# Tuning a minibinder against a UTRA domain-containing protein

Our target was a UTRA domain-containing protein from Streptomycetaceae, and the sequence here may be just one domain of it. The site combined a helical face, where acidic side chains lay beside a tryptophan and a leucine, with a neighbouring patch of loops and strands.

The target sequence: MAPPPWPLETRTTKRGNPVSMTGTVYTRAHAIKDGLLIEADPGIVEEMEFPAPVAMTEAVYRDCVAVPEAYAWTTGIRLDETEREWDLLLTASRAIKAAAGSGRQPRLALTLYRVPTDGTTRDARRVTLVAESSPGDHGERVITIMRPTERLPY

The starting minibinder, 63 residues long: KKSKYGPINEEEYKKYRIILEELQEELMEAAKKGASVEIIVELSGKIKIARELIQDYKERMKQ

Structure prediction before any mutation:
Amino acid sequence: MAPPPWPLETRTTKRGNPVSMTGTVYTRAHAIKDGLLIEADPGIVEEMEFPAPVAMTEAVYRDCVAVPEAYAWTTGIRLDETEREWDLLLTASRAIKAAAGSGRQPRLALTLYRVPTDGTTRDARRVTLVAESSPGDHGERVITIMRPTERLPY
Amino acid sequence: KKSKYGPINEEEYKKYRIILEELQEELMEAAKKGASVEIIVELSGKIKIARELIQDYKERMKQ
Repeated sequence: MAPPPWPLETRTTKRGNPVSMTGTVYTRAHAIKDGLLIEADPGIVEEMEFPAPVAMTEAVYRDCVAVPEAYAWTTGIRLDETEREWDLLLTASRAIKAAAGSGRQPRLALTLYRVPTDGTTRDARRVTLVAESSPGDHGERVITIMRPTERLPY
Repeated sequence: KKSKYGPINEEEYKKYRIILEELQEELMEAAKKGASVEIIVELSGKIKIARELIQDYKERMKQ
């Protein structure tokens, strides 16, 4: 798998990063405001006892949580967005807890199963994601769930 | 206290925690084998009920 077009380790140094309307460095807060990152439901985050705030990329949200209105209309099937988010966060929480028992792991592979909402199949398919631990805008630890090929948008 | 859709007691809470874990394992195994969306929805519905009862109990006990 090739890395994204820009290097991960220097994303916070303003090389190729999008800038805000004011010309400042693009931040995690900007990405959340812009919808590039979606914050996980704080109730679920608390329930799962995550050690840090959790967000996911727009692509992960679309692929693993969101249920398009058209899907329900065309199929008559009612998938539940809250339960899909809950299942995703449970998977991440279990992976993090398992890794803590064996040492520190900044990136963790996640395996989920989802019925695609594009109508191509009615059967669950395997989805691979990554949970990444990184510094937030103020140096605090944050967790981002993303596809394996994605990079933080800041 | 009711065990189905109403408030649950501590003994029921402990049972639902076990049931929730069993349902999650069942859902994961079914999905891994390519289960149909109807099976996924059925299991997810049972998980939702168990989860809501557990969360209601935990919230009541914080007060």

The binder met this site with two helices and the loop between them. Its first helix lay against the target's Trp86, Leu90 and Tyr113. Its loop and the start of its second helix made backbone hydrogen bonds to the target's Ala124 and Arg122, and farther along, that helix faced the target's Asp80, Glu83 and Glu47.

In each trial, a script made one or more swaps in the running best, and the variant was ranked against that design. All structures and effects on binding here were computed, from a model's assessment of the predicted interface, and none was measured.

## The second helix and the connecting loop

Trial 1 made three swaps, E38D/S44R/R51E, and ranked far lower than the starting design. The binder's Glu38 had formed a salt bridge with the target's Arg122, its Ser44 had grazed the target's Glu83, and its Arg51 had paired with Glu83 while lying against the target's Trp86. The variant could not be placed reliably. A glutamate facing Glu83 would plausibly be repelled, but the three effects could not be separated.

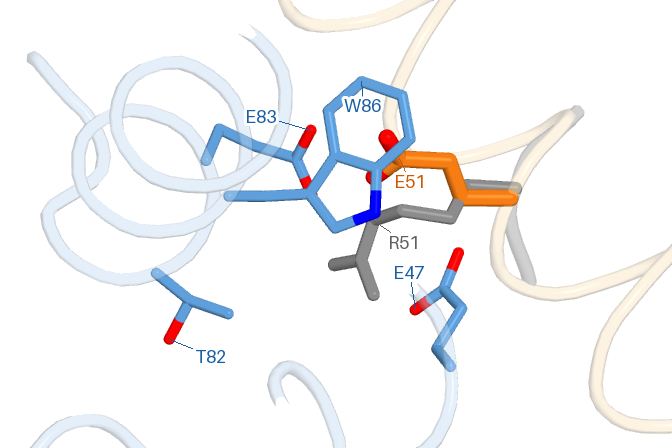
R51E laid onto the earlier pose near the target's Glu47, Glu83 and Trp86, with the old side chain gray, the new one orange and target residues blue. The close-ups each come from a single predicted structure, whose polar contacts are dashed; the text follows the consensus of the predictions, so the two can differ.

Trial 2, S36T in the binder's loop, ranked about the same. Serine had only brushed the target's Arg122 and Asp123, and threonine, with its extra methyl group, did no more. The swap was not kept.

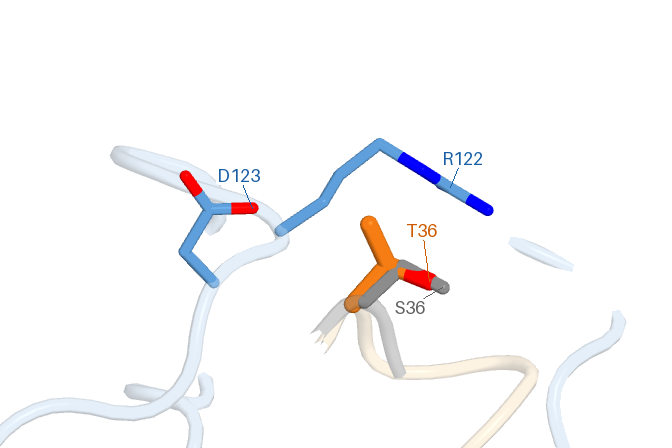
S36T beside the target's Arg122 and Asp123.

With E38D/K48A/R51F, trial 3 ranked far lower. The binder's Lys48 and Arg51 had formed salt bridges with the target's Asp80 and Glu83, respectively. Both positive charges were now gone, the acid facing the target's Arg122 was shorter, and no dependable pose emerged. Leaving the acidic face without partners was a likely cause, though no single swap could be blamed.

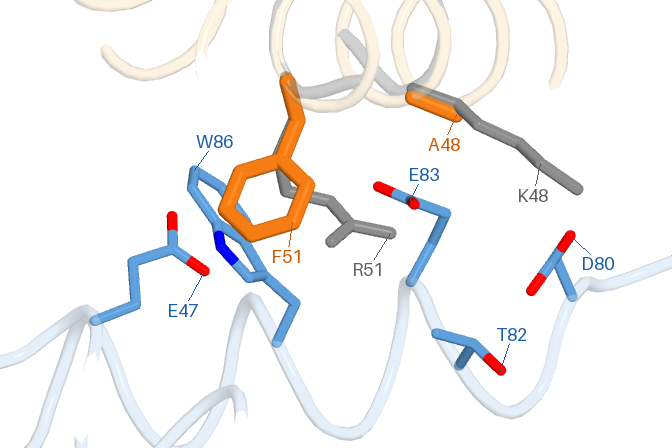
R51F and K48A laid onto the earlier pose, near the target's Asp80, Glu83 and Trp86.

Trial 4 combined A35L/I47Y/K48H and also ranked far lower. In the running best, the binder's Ala35 made a backbone hydrogen bond to the target's Ala124, its Ile47 rested on the target's Trp86, and its Lys48 paired with the target's Asp80. Two side chains grew, and the lysine became a shorter, mostly neutral histidine. Crowding or lost charge might have mattered, but the variant's placement was too uncertain to tell.

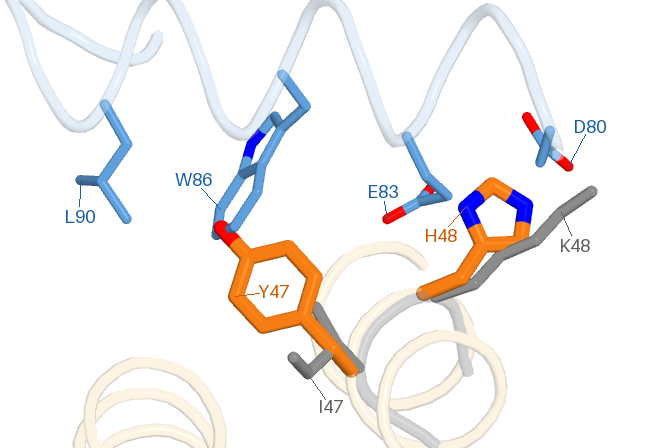
K48H and I47Y superimposed on the earlier pose, with the target's Asp80, Glu83, Trp86 and Leu90.

Trial 5 tried I47A alone and ranked roughly level with the running best. Alanine gave up the contact with the target's Trp86, as did the binder's Leu20 and Gln24. Meanwhile, the binder's Glu25 and Lys58 gained salt bridges to the target's Arg94 and Glu47. The gains may have offset the losses, and isoleucine stayed.

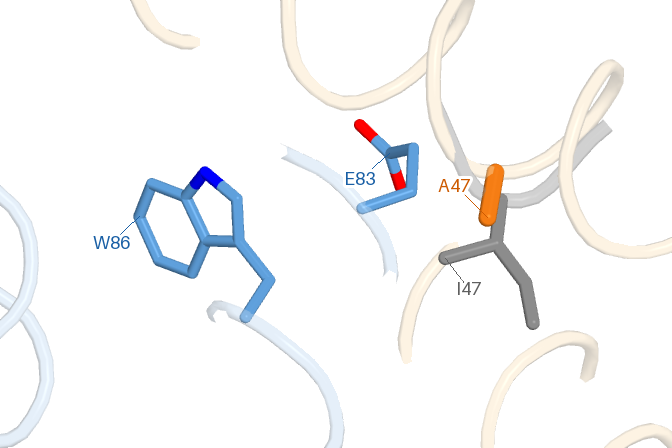
I47A next to the target's Glu83 and Trp86.

In trial 6, the single swap R51K ranked far lower. Lysine kept the positive charge, yet the model no longer settled on a pose. Arginine ends in a broad, flat guanidinium group, which can make several hydrogen bonds and lie against an aromatic ring. We can infer that engaging the target's Glu83 and Trp86 together took that reach and shape as well as the charge.

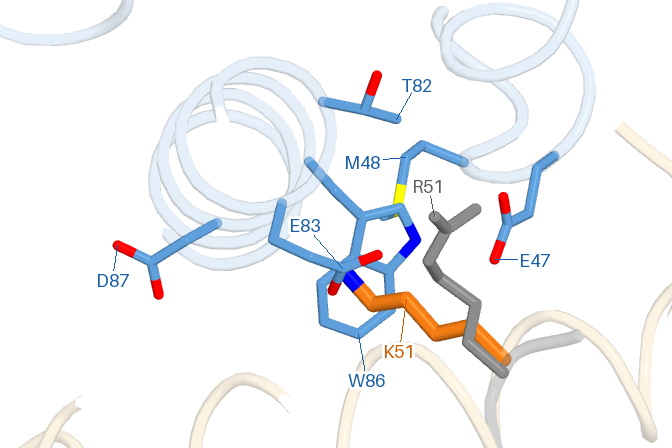
R51K laid onto the earlier pose, among the target's Glu47, Glu83, Trp86 and Asp87.

Trial 7, G34R/R51K/Q55H, ranked far lower too. The binder's Gly34 had sat at the fringe of the target's Asp123 and Ala124, and its Gln55 had hydrogen-bonded to the target's Glu47. No trustworthy new contacts could be read. Since R51K alone had produced a similar drop, this said little about the other two swaps.

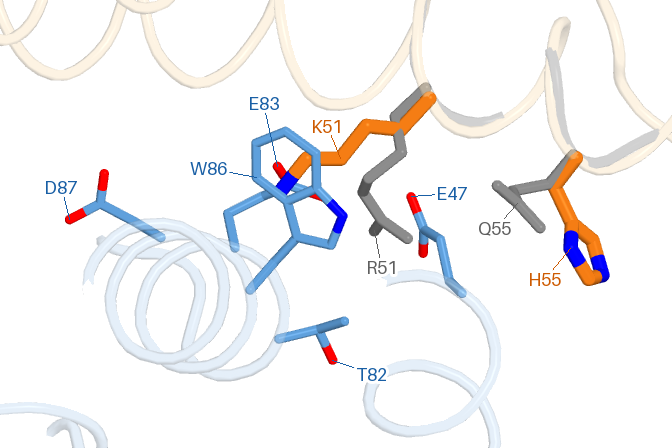
R51K and Q55H overlaid on the earlier pose, near the target's Glu47, Glu83 and Trp86.

## The target's loops around Arg122 and Ile77

Trial 8 introduced E38S, and the design ranked far lower. Serine made no lasting contact with the target, so the salt bridge to the target's Arg122 disappeared. Some distance away, the binder's Leu20 also came off the target's Trp86. Perhaps so small a side chain left this end of the helix poorly supported, although the contacts did not fully explain the size of the drop.

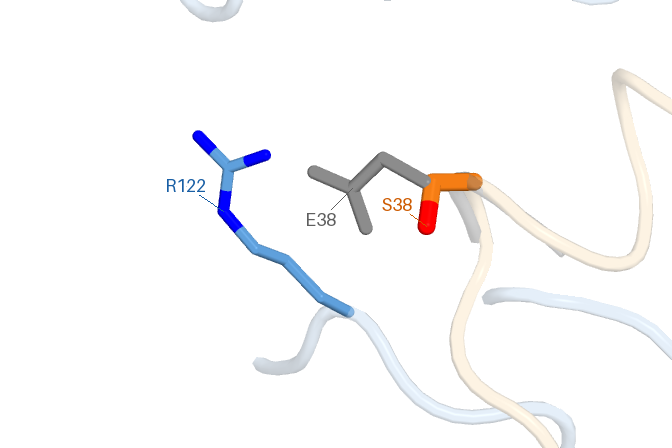
E38S and the target's Arg122.

Trial 9 put E38D at the same position, and the ranking hardly moved. Aspartate, one carbon shorter than glutamate, still formed the salt bridge with the target's Arg122. That suggested the drops in trials 1 and 3 had depended on the accompanying swaps. The starting design remained the running best.

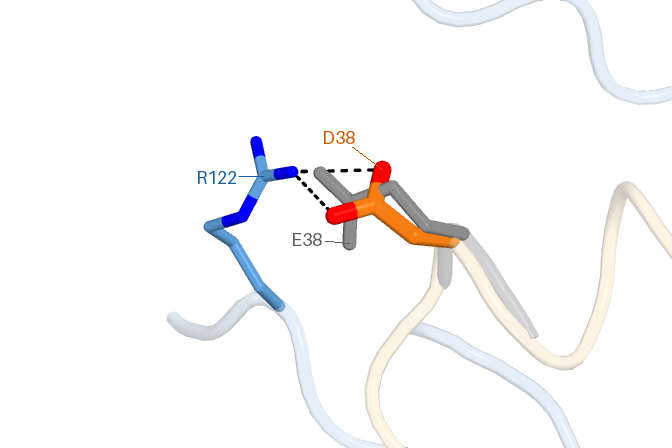
E38D and the target's Arg122.

Trial 10, V41A on the second helix, ranked higher and became the running best. Neither valine nor alanine did more than skim the target's Ile77, Arg78 and Leu79. The gains appeared a helical turn away, where the binder's Val37 added packing with the target's Tyr71 and Leu79, and its Glu38 with the target's Ile77. At the far end, the binder's Gln55 stopped packing against the target's Glu47. Trimming the branched valine probably let the start of the helix settle closer to the hydrophobic patch.

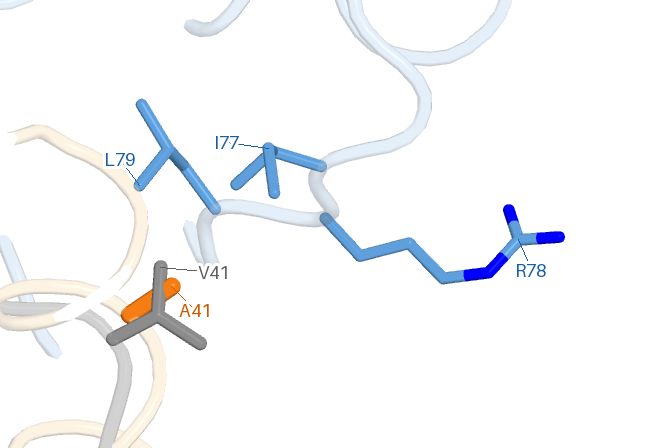
V41A opposite the target's Ile77, Arg78 and Leu79.

## The target's helical face around Trp86

Trial 11 added K48L to this new running best and ranked lower. Leucine lay against the target's Asp80, Thr82 and Glu83, but could not replace lysine's salt bridge to Asp80. The binder's Arg51 also lost its bridge to Glu83, and its Ala35 lost the backbone bond to the target's Ala124. New hydrogen bonds from the binder's Gln24 and Ser44 apparently did not make up for putting a hydrocarbon among acids.

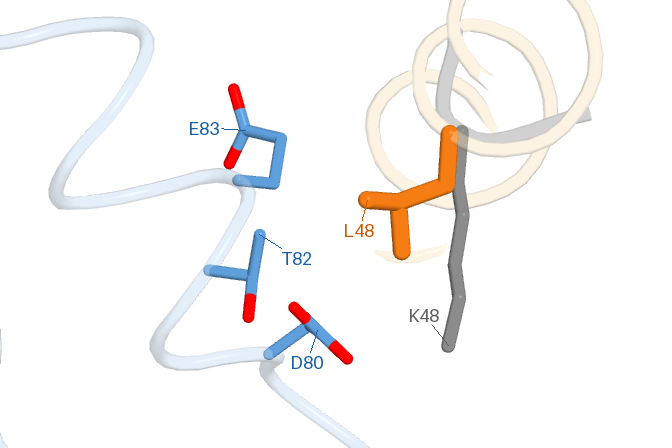
K48L beside the target's Asp80, Thr82 and Glu83.

Q24Y/S36T/Q55R, in trial 12, ranked higher, and all three swaps were carried forward. The binder's Gln24 had touched the target's Trp86 and Leu90 and hydrogen-bonded to its Arg94. Tyrosine spread across the target's Trp86, Asp87, Leu90 and Arg94, with a hydrogen bond to Thr91. The binder's Glu25 gained a salt bridge to Arg94, while its Met28 left the target's Tyr113.

The binder's Thr36 stayed peripheral, and its position 55 held no stable contact either before or after. An aromatic ring covering more of the helical face was therefore the likeliest explanation, but Q24Y was never tested alone.

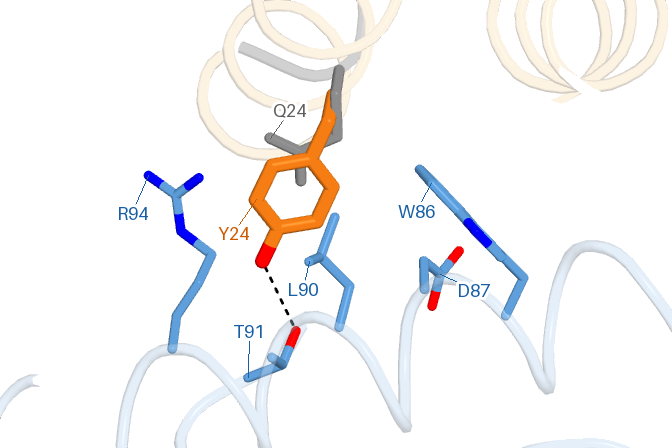
Q24Y with the target's Trp86, Asp87, Leu90, Thr91 and Arg94.

Trial 13 made the swap I47T and ranked lower. Threonine traded packing against the target's Trp86 for a hydrogen bond to its Glu83. Despite some added contacts elsewhere, the binder's Arg51 lost a salt bridge it had by then acquired with the target's Glu47. Alanine had been tolerated here in the starting design, so lost packing alone was an incomplete explanation. The new hydroxyl may have disturbed the polar network around Arg51.

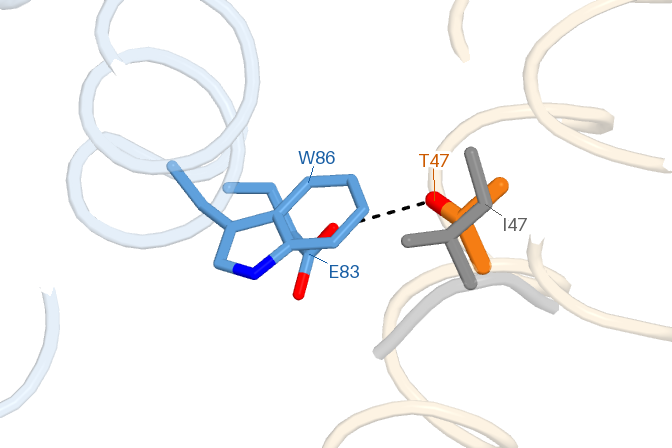
I47T near the target's Glu83 and Trp86.

Trial 14, E25R/E38M/R51V, ranked far lower. The three original side chains had made salt bridges to the target: Glu25 to Arg94, Glu38 to Arg122, and Arg51 to both Glu47 and Glu83. None of the replacements could preserve those pairings, and the model found no convincing placement. The result matched the other losses of Arg51, without isolating that swap.

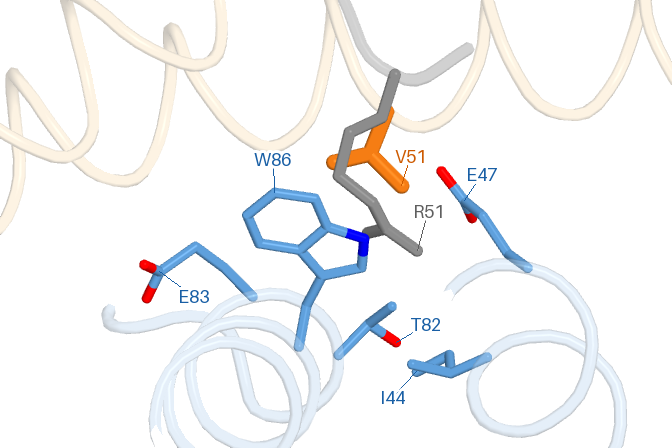
R51V with the target's Ile44, Glu47, Thr82, Glu83 and Trp86.

In trial 15, L27K on the first helix ranked higher and was carried forward. Leucine had scarcely reached the target's Asp87, whereas lysine formed a salt bridge with it. The binder's Ile40 also gained packing with the target's Ala124, while its Tyr24 lost the hydrogen bond to the target's Thr91. The benefit plausibly came from giving an acid a long, flexible, positive partner where a nonpolar side chain had offered little.

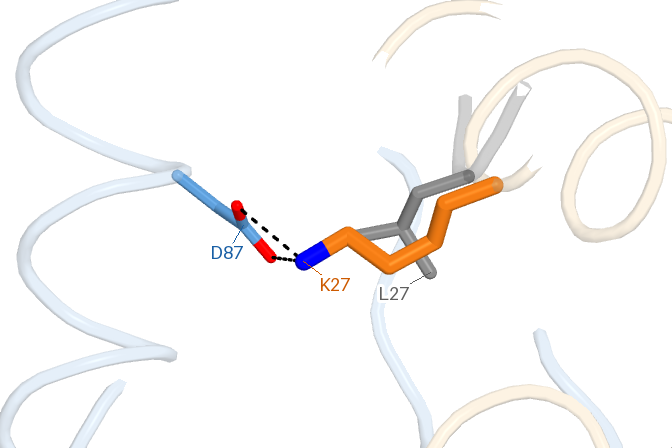
L27K and the target's Asp87.

## Across the site at Arg122, Glu83 and Tyr113

Trial 16 reversed a charge with E38K and ranked about the same, so glutamate stayed. Lysine lost the salt bridge to the target's Arg122 but still lay against its Ile77. That bridge was evidently dispensable in this design. One reading is that the binder's position 38 needed some hold on the target, through either charge or packing, and serine had supplied neither. Serine was tested in an earlier design, however, so the comparison was imperfect.

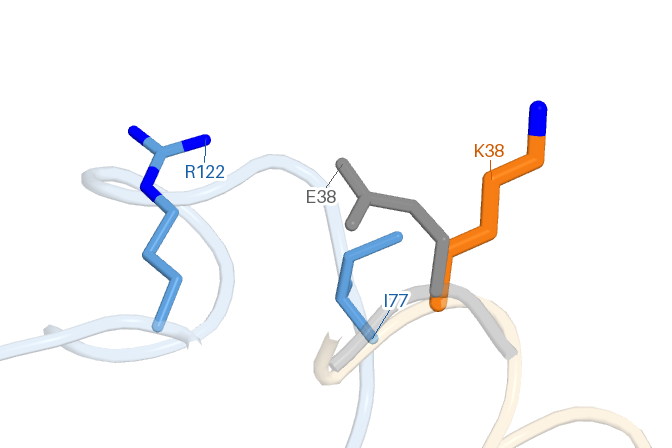
E38K beside the target's Ile77 and Arg122.

Trial 17, S44K in the second helix, ranked far lower. Where serine had made only glancing contact with the target's Glu83, lysine formed a salt bridge, but the whole binder shifted. Its Ala35 lost the backbone bond to the target's Ala124, and its Val37 came away from the target's Tyr71 and Ile77. The binder's Arg17 gained a bridge to the target's Glu49 but also approached the like charge of its Lys97. Accommodating the long lysine seems to have cost more at the loops than the new pairings returned.

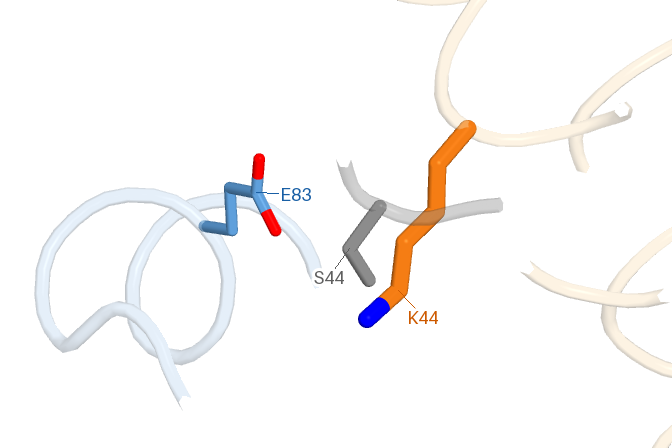
S44K and the target's Glu83.

With K32M, at the end of the first helix, trial 18 ranked on a par with the running best and was not kept. Both lysine and methionine rested against the target's Tyr113, which suggested that this contact relied on the nonpolar length of the side chain more than on its charge.

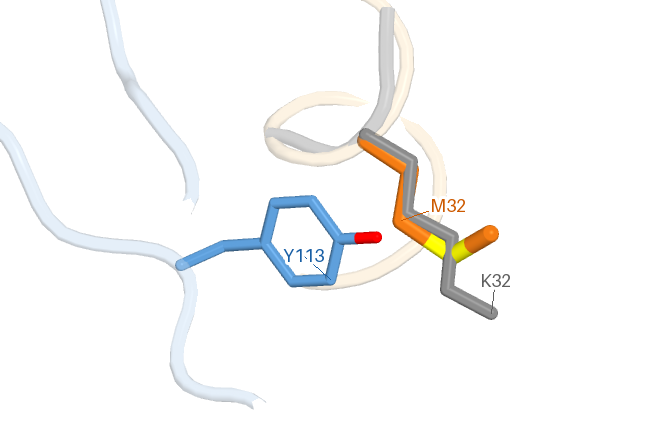
K32M beside the target's Tyr113.

## The whole interface

The overall best was the design from trial 15, carrying Q24Y/L27K/S36T/V41A/Q55R. It ranked far higher than the starting design, and its interface was predicted with confidence.

Its sequence: KKSKYGPINEEEYKKYRIILEELYEEKMEAAKKGATVEIIAELSGKIKIARELIRDYKERMKQ

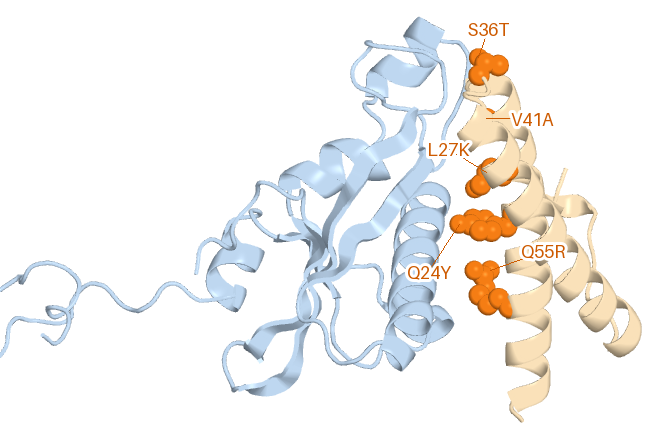
The final complex, with the target pale blue, the binder pale orange and the side chains that differ from the start shown as orange spheres.

So what did this target want from a binder? On its acidic helical face, the predictions favored well-placed positive charges: the binder's Arg51 against the target's Glu47, Glu83 and Trp86, its Lys48 against Asp80, and its Lys27 against Asp87. They also favored nonpolar cover for the target's Trp86, supplied by the binder's Leu20, Ile47 and Tyr24, with its Glu25 pairing with the target's Arg94. The case for the tyrosine rested on a combined swap.

At the target's loops, the predictions favored a close fit, with backbone hydrogen bonds from the binder's Ala35 and Val37, hydrophobic packing from its Val37 and Ile40, and a small alanine at its position 41. Binder position 38 accepted glutamate, aspartate or lysine, and positions 32 and 36 tolerated the swaps tried.

The binder changes to avoid, by these predictions, were replacing Arg51, even with lysine, and placing leucine at 48, threonine at 47, serine at 38 or lysine at 44. An added salt bridge was favored only when the binder also kept its modelled hold on the loops.